# Mutating a minibinder against a Streptomyces helix-turn-helix protein

The target is a helix-turn-helix domain-containing protein from Streptomyces.

Target sequence: MTIAVEPAAPEYVWTANNALVFTPRGMPPASYPVLIHLLGRQEPGGRCLVTHGTLAAEIGITRSKVTRGLQHLAFARMVWKEGNGSYRLSPLIAGFRTPAEQLHAIGAMDDDDRFDHPDFQERYEHQIEQHEEEKRAKAAERQRRLEPPIDLATRRRT

Starting binder: SEEEEEDEEELMKMMKKSMEYYVPNLYKFIEAQGGDEEELESFMMSFVKAFSNNGFDKDPMLEEFLEILEEYKE

Predicted structure:
């Protein structure tokens, strides 16, 4: 199509922000501008097609700060990765064309994906602990695989 | 790591840049739905409240939101 027909509706989206009161304490400072930036870049429904490099350049921070900021937004269940260069804002805070669309998307969420719970701070801290435990488990597994099997020489008692 | 250290000036700059991207889009959305500045201020106050719970000073954040809005409306 060489000449576009005028859009039937605005491309901007409505967002409900009441769930923002469930933002956990202790996120890296970069989590906040990253969140605000994603809210401004989102497609209807909360999908954000953007790379860490583009976010870093647009905000004016390092890529590593963007990565850590996004990681903690994921621990908070406010933003999660859907693929390379594709992030999803939780339906609880994402923009939709109508309030009814947002309510529908919220109703389809798994309970584990919702962050609007009175224990949100404890849940966030638990995600950090789970991540650290997974890191330790992977490091121990990697170390075990890099250790040679007990060879016959090391089985001898001395 | 030095990458996790931020001075106050850099934090304010990155917050402002993100708000300059976000506030116009929010304003256009509210206006297109027949909303008014009271709805916009209510939305912005939710951000201010949430971020003040995390140690950000709410007064500079609200001032920045309002400043960006006024510049955009002109």
């Amino acid at each position: 199509m060489t000449i576009a027909v005028e859009p039937a509706a605005p491309e901007y989206v409505w967002t409900a922000n009441n769930a923002l009161v469930f933002t956990p304490r202790g996120m890296p400072p970069a989590s906040y501008p990253v969140l605000i930036h994603l809210l401004g870049r989102q497609e209807p429904g909360g999908r954000c097609l953007v790379t860490h490099g583009t976010l870093a350049a647009e905000i004016g921070i390092t890529r590593s700060k963007v990565t850590r900021g996004l990681q903690h937004l994921a621990f908070a269940r406010m933003v999660w990765k859907e693929g390379n260069g594709s992030y999803r804002l939780s339906p609880l805070i994402a923009g939709f064309r109508t309030p009814a669309e947002q309510l529908h998307a919220i109703g389809a969420m798994d309970d584990d994906d919702r962050f609007d719970h009175p224990d949100f701070q404890e849940r966030y801290e638990h995600q950090i602990e789970q991540h650290e435990e997974e890191k330790r488990a992977k490091a121990a597994e990697r170390q075990r695989r890099l250790e040679p099997p007990i060879d016959l020489a090391t089985r001898r008692r001395t | 790591s030095e990458e996790e250290e931020e001075d106050e000036e850099e934090l304010m700059k990155m917050m402002k840049k993100s708000m300059e991207y976000y506030v116009p889009n929010l304003y256009k959305f509210i206006e297109a739905q027949g909303g008014d500045e009271e709805e916009l201020e209510s939305f912005m106050m939710s951000f201010v409240k949430a971020f003040s719970n995390n140690g950000f000073d709410k007064d500079p954040m609200l001032e920045e939101f309002l400043e960006i809005l006024e510049e955009y409306k002109e």

All structures and outcomes here are computed predictions, not measurements.

1. L11W/Y22H/K28V weakens predicted binding relative to the starting binder, the first reference. In that reference, binder Y22 lies against target I36, L39 and G40, L11 grazes target P29, and K28 has no stable partner. The candidate cannot be placed reliably on the target. Losing the tyrosine's hydrophobic contacts is a plausible cause, but the mutations are not separated.

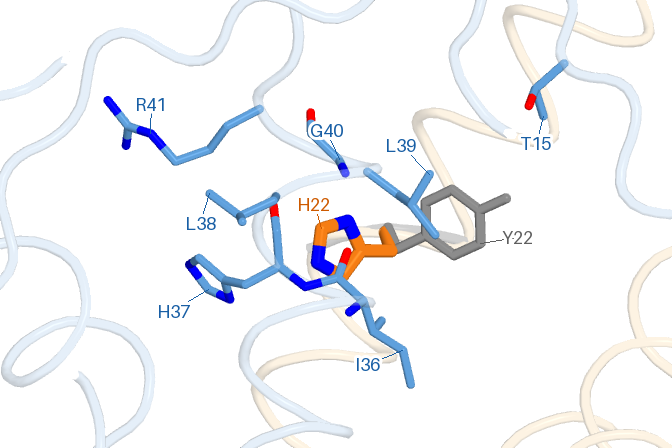
Y22H, laid onto the earlier pose near target I36, L39 and G40, with the old side chain gray, the new one orange and target residues blue. Throughout, dashed lines are the polar contacts of just the one model drawn; only those that persist from model to model count as bonds in the text.

2. L11M/S18N/K28R is disfavored by the calculation, and its binding position is uncertain. Of the replaced binder residues, S18 has the most to lose: it nestles against target P33, I36 and H37, hydrogen bonding to H37 and the P33 backbone. Asparagine may be too large here, though the other mutations could contribute.

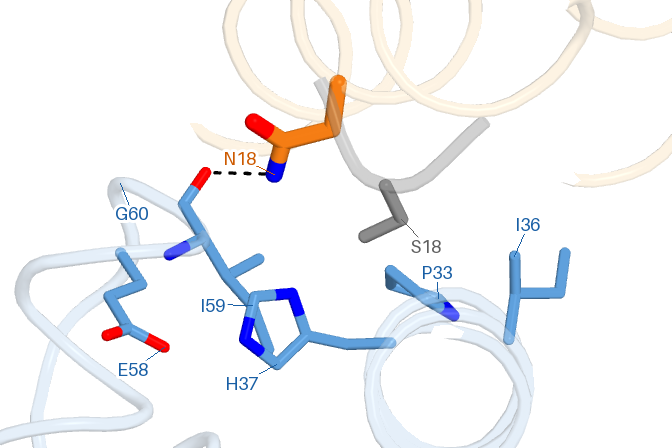
S18N beside target P33, I36 and H37.

3. With Y21V/N25H/F29Q, predicted binding is much stronger. Binder V21 keeps the tyrosine's contacts with target H37 and G40 but not R41. H25 rests on target G40, whose backbone the asparagine hydrogen bonded, and Q29 touches only V13 of the target's Y12–W14 loop segment. Shedding large aromatics may let the first helix settle better, but the contacts do not explain the gain or single out a mutation. This candidate becomes the reference.

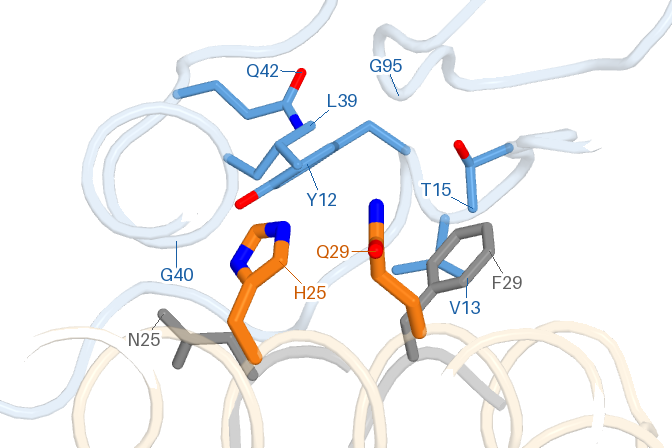
F29Q and N25H near target Y12, V13, T15 and G40.

4. The predicted effect of V21S is strongly negative. Binder V21 covers target H37 and G40, whereas the serine candidate has no dependable pose. Glycine leaves the target's helix surface exposed, and a small polar side chain probably covers it poorly.

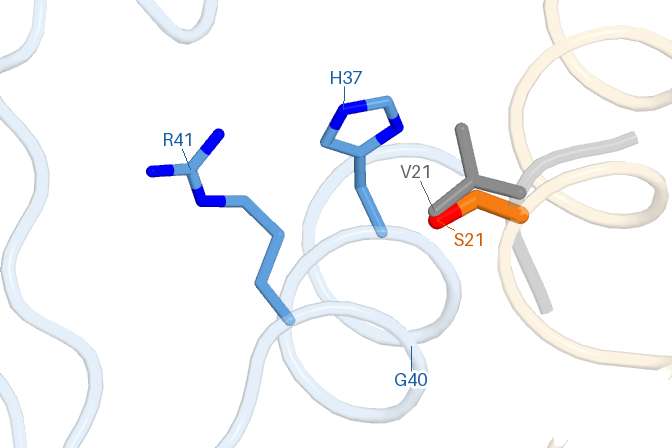
V21S opposite target H37, G40 and R41.

5. S18V/K28I/Q33F makes predicted binding much weaker, leaving no well-defined complex. Valine removes the hydroxyl that binder S18 offers to target P33 and H37. Binder Q33 previously lay against target W14, while K28 had no persistent contact. Position 18 is again a suspect, without being isolated.

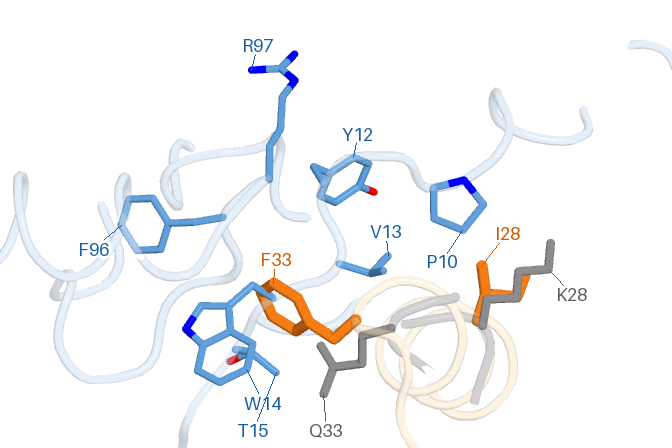
Q33F and K28I, laid onto the earlier pose near target Y12, V13 and W14.

6. V21A is strongly disfavored by the calculation, again without a reliable pose. Alanine is nonpolar, so serine's polarity alone cannot account for candidate 4. Binder position 21 apparently needs enough bulk to reach target H37 and G40.

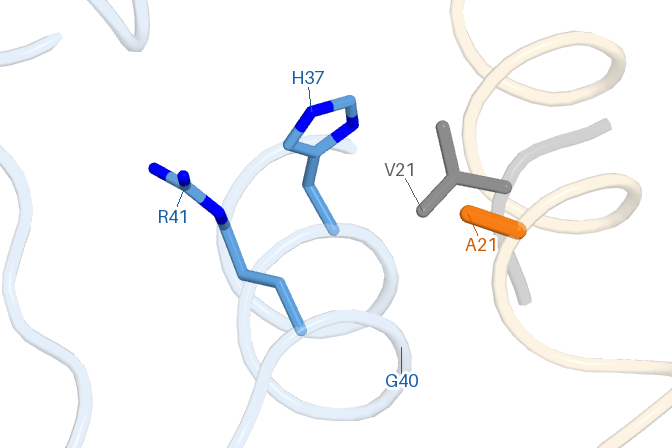
V21A facing target H37, G40 and R41.

7. Predicted binding is much weaker with S18R, and the binder's placement becomes uncertain. This time position 18 changes alone. A long, charged arginine probably cannot fit among target P33, I36 and H37 or reproduce serine's short-range hydrogen bonds.

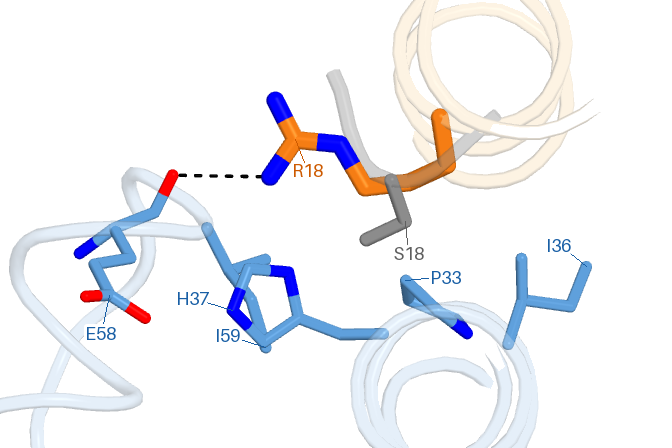
S18R among target P33, I36 and H37.

8. N54A has a large positive predicted effect. Binder N54, on the second helix, hydrogen bonds to target Y32 and the P24 backbone, while alanine only brushes target T23, P24, R25 and Y32. Binder F47 also loses contact with target L20. The contacts do not explain the gain, though partly burying a polar amide may cost more than its hydrogen bonds return. The mutation joins the reference.

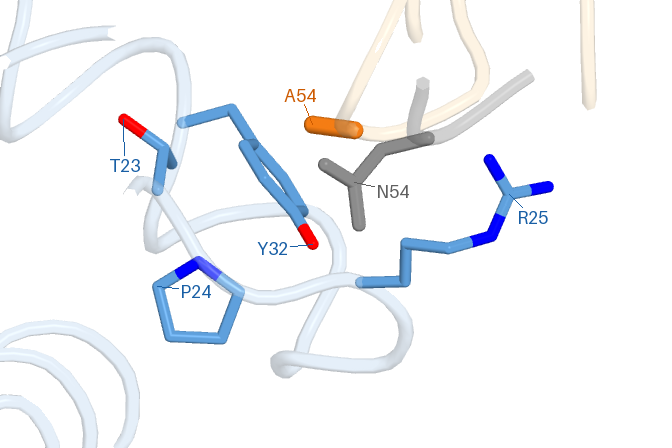
N54A near target T23, P24, R25 and Y32, with the old binder laid onto the new pose.

9. For K17R/Q33A/F47L, predicted binding is much weaker. Binder R17 keeps contact with target I59 and adds a backbone hydrogen bond to it, and L47 still meets target I36, but A33 no longer reaches target W14. Binder L11 and F43 gain contacts with target P33 and W14 respectively, while target R41, T15 and Y12 lose binder contacts. A looser hold on the target's Y12–T15 loop may matter, but no mutation can be blamed alone.

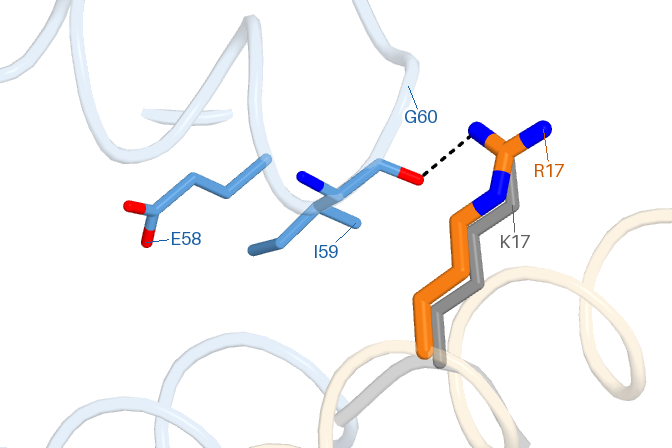
K17R next to target E58, I59 and G60.

10. F47Q has a negative predicted effect. The binder's phenylalanine sits on target I36, whereas glutamine only skims target N17 and L20. Binder F51 picks up target L35, but F43 loses its backbone hydrogen bond to target N17. A polar amide seems a poor cover for this hydrophobic patch.

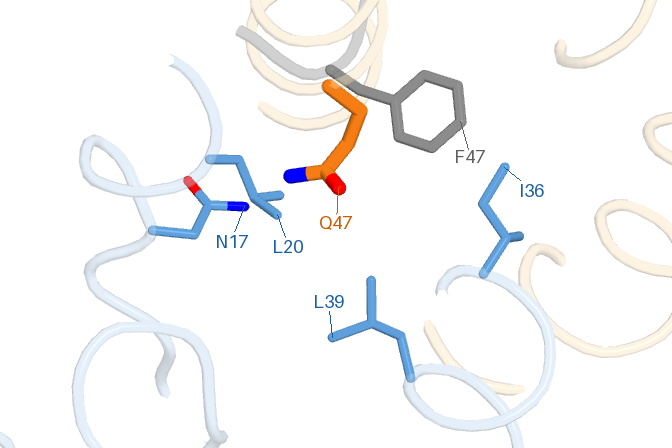
F47Q near target N17, L20, I36 and L39.

11. The calculation strongly disfavors Y22H/K28Q/F51Y. In the current reference, binder Y22 hydrogen bonds to target N17 and covers I36, L39 and G40; histidine keeps G40 but otherwise turns to target H37, hydrogen bonding there. Binder position 28 leaves target Y12, and position 51 leaves target Y32 and I36. The binder shifts, and its S18 loses the bond to target P33. Uncovering the hydrophobic surface around target I36 is a likely cost of the combination.

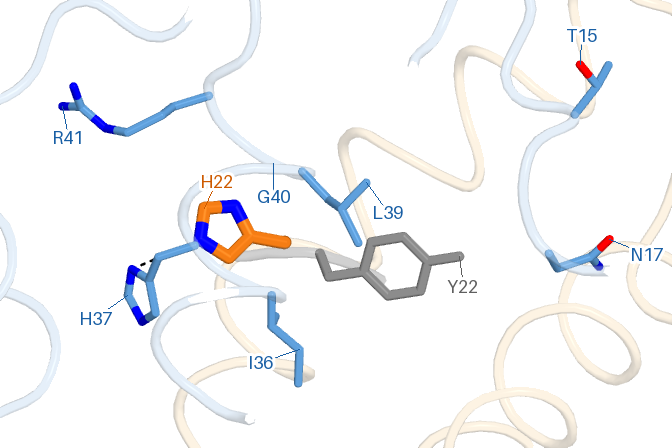
Y22H near target N17, I36, H37, L39 and G40.

12. E3D leaves predicted binding essentially unchanged. Neither acidic side chain makes lasting contact with the target from this end of the binder, and the reference keeps E3.

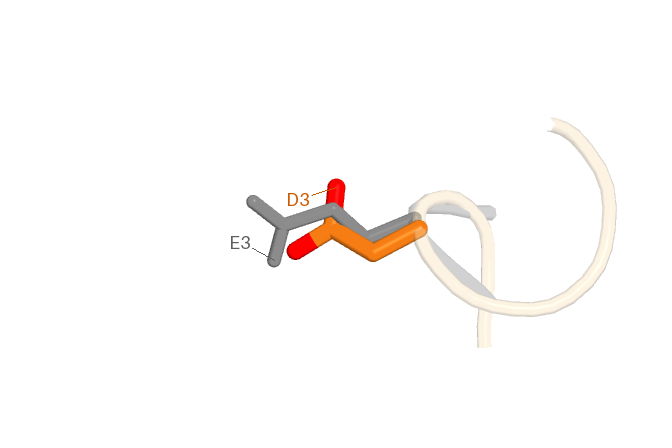
E3D, with no target residue close enough to be drawn.

13. The predicted effect of A32I is neutral. Binder A32 touches target Y12, but the larger isoleucine finds no consistent partner, suggesting that this contact is dispensable. The reference keeps alanine.

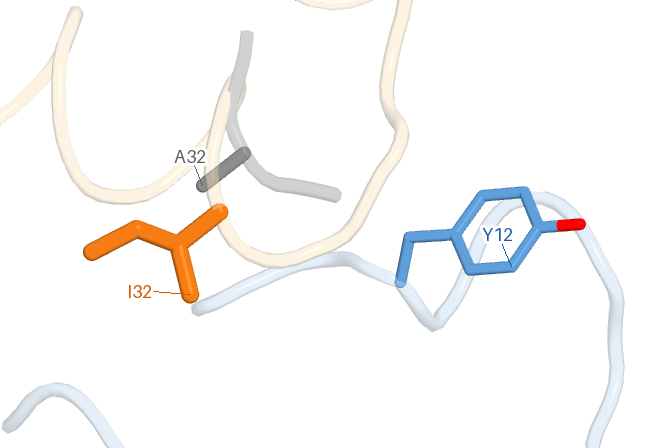
A32I beside target Y12.

14. M14F/Q29Y/G55Q gives much weaker predicted binding and no trustworthy pose. In the reference, binder M14 fits against target P33, I59 and I61, and G55 grazes target R25. Binder Q29 by now runs along target Y12 to T15, hydrogen bonding to T15 and the V13 backbone. Rigid rings may suit these sites less than flexible side chains do, and replacing glycine could strain the binder's loop. These possibilities remain unresolved.

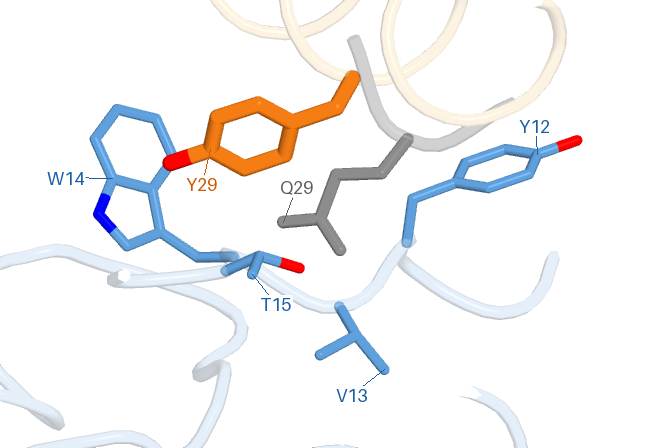
Q29Y, laid onto the earlier pose along target Y12, V13, W14 and T15.

15. A54I makes no appreciable difference to predicted binding. Isoleucine presses on target T23, R25 and Y32, which alanine only brushes. Since the bulkier residue is tolerated, the gain in candidate 8 probably reflects removing the amide more than making room. The reference keeps A54.

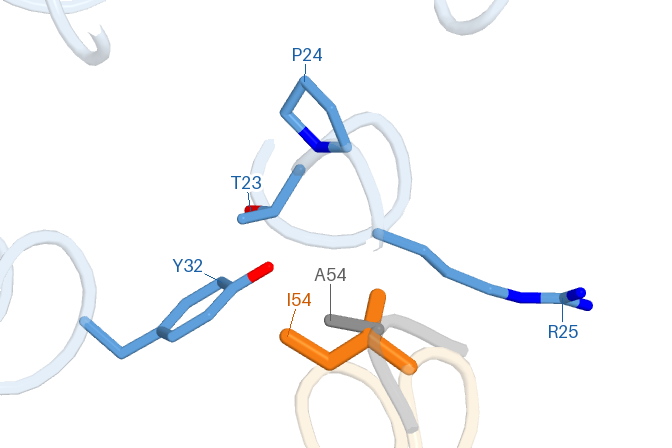
A54I against target T23, P24, R25 and Y32.

16. S18G/A32L/F43W is disfavored by the calculation. Binder G18 lacks serine's hydrogen bonds and only grazes target I36 and H37, and L32 loses target Y12. Binder W43 still touches target N17 but loses the backbone bond to it and the contact with T15. Binder V21 also comes away from target H37 and R41. The lost hydrogen bonds are plausible contributors, although their effects are not separated.

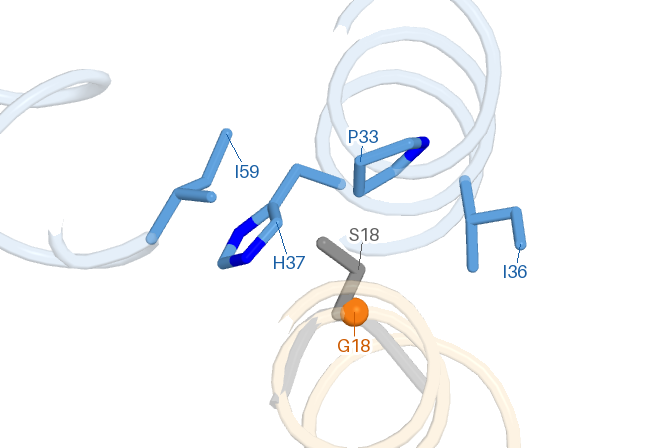
S18G near target P33, I36 and H37.

17. Predicted binding is stronger with F43Q. Binder position 43 gives up contact with target T15 but keeps its backbone hydrogen bond to target N17, and the new amide bonds to both the backbone and side chain of N17. Glutamine can donate and accept hydrogen bonds, which probably suits this polar site better than a ring does. This candidate becomes the reference.

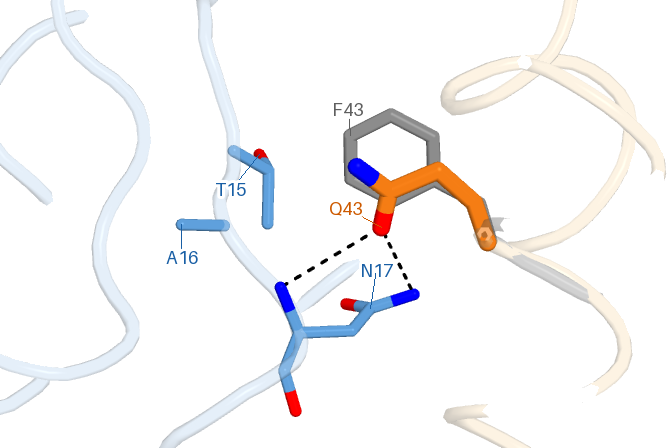
F43Q beside target T15, A16 and N17.

18. F47H has a strongly negative predicted effect. Histidine leaves target I36 for N17 and L20. Binder F51 gains target L35, but Y22 loses its hydrogen bond to target N17. Together with F47Q, this suggests that position 47 needs hydrophobic character, which a polar ring does not supply. The reference keeps F47.

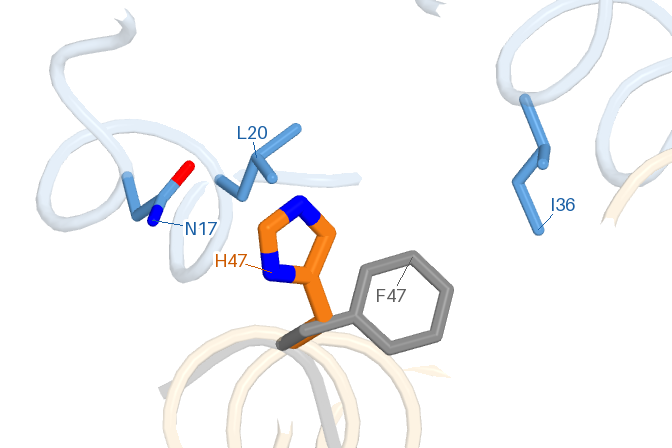
F47H near target N17, L20 and I36.

The best design is candidate 17, which carries Y21V/N25H/F29Q/F43Q/N54A. Its modelled interface is confident, and its predicted binding is much stronger than that of the starting binder.

Final binder: SEEEEEDEEELMKMMKKSMEVYVPHLYKQIEAQGGDEEELESQMMSFVKAFSNAGFDKDPMLEEFLEILEEYKE

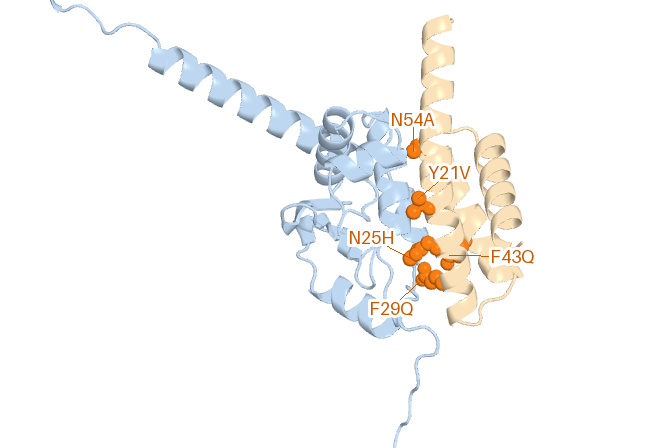
The whole final complex, with the target pale blue, the binder pale orange and the side chains that differ from the start as orange spheres.

The predictions favor a binder that covers the target's helix from Y32 to G40 with mostly hydrophobic side chains. Binder M14, M15, Y22, F47, F51 and F56 do much of this. Single mutations support keeping phenylalanine at 47 over glutamine or histidine, while the evidence for M14, Y22 and F51 comes only from combined changes, and M15 and F56 are untested. At binder position 18, the predictions favor a small serine that hydrogen bonds to target H37 and the P33 backbone. At 21, they favor valine's bulk over target H37 and G40.

Around this core, glutamine is favored at binder position 43, facing target N17. Binder Q29 hydrogen bonds to the backbone of target V13 and W14 in the final model, though its own contribution is not isolated. Position 54, near target Y32, does better with a nonpolar residue, small or branched, than with asparagine. The single changes at positions 3 and 32 make little difference. The clearest things to avoid, by these predictions, are arginine at 18, shrinking V21 and putting a polar side chain at 47.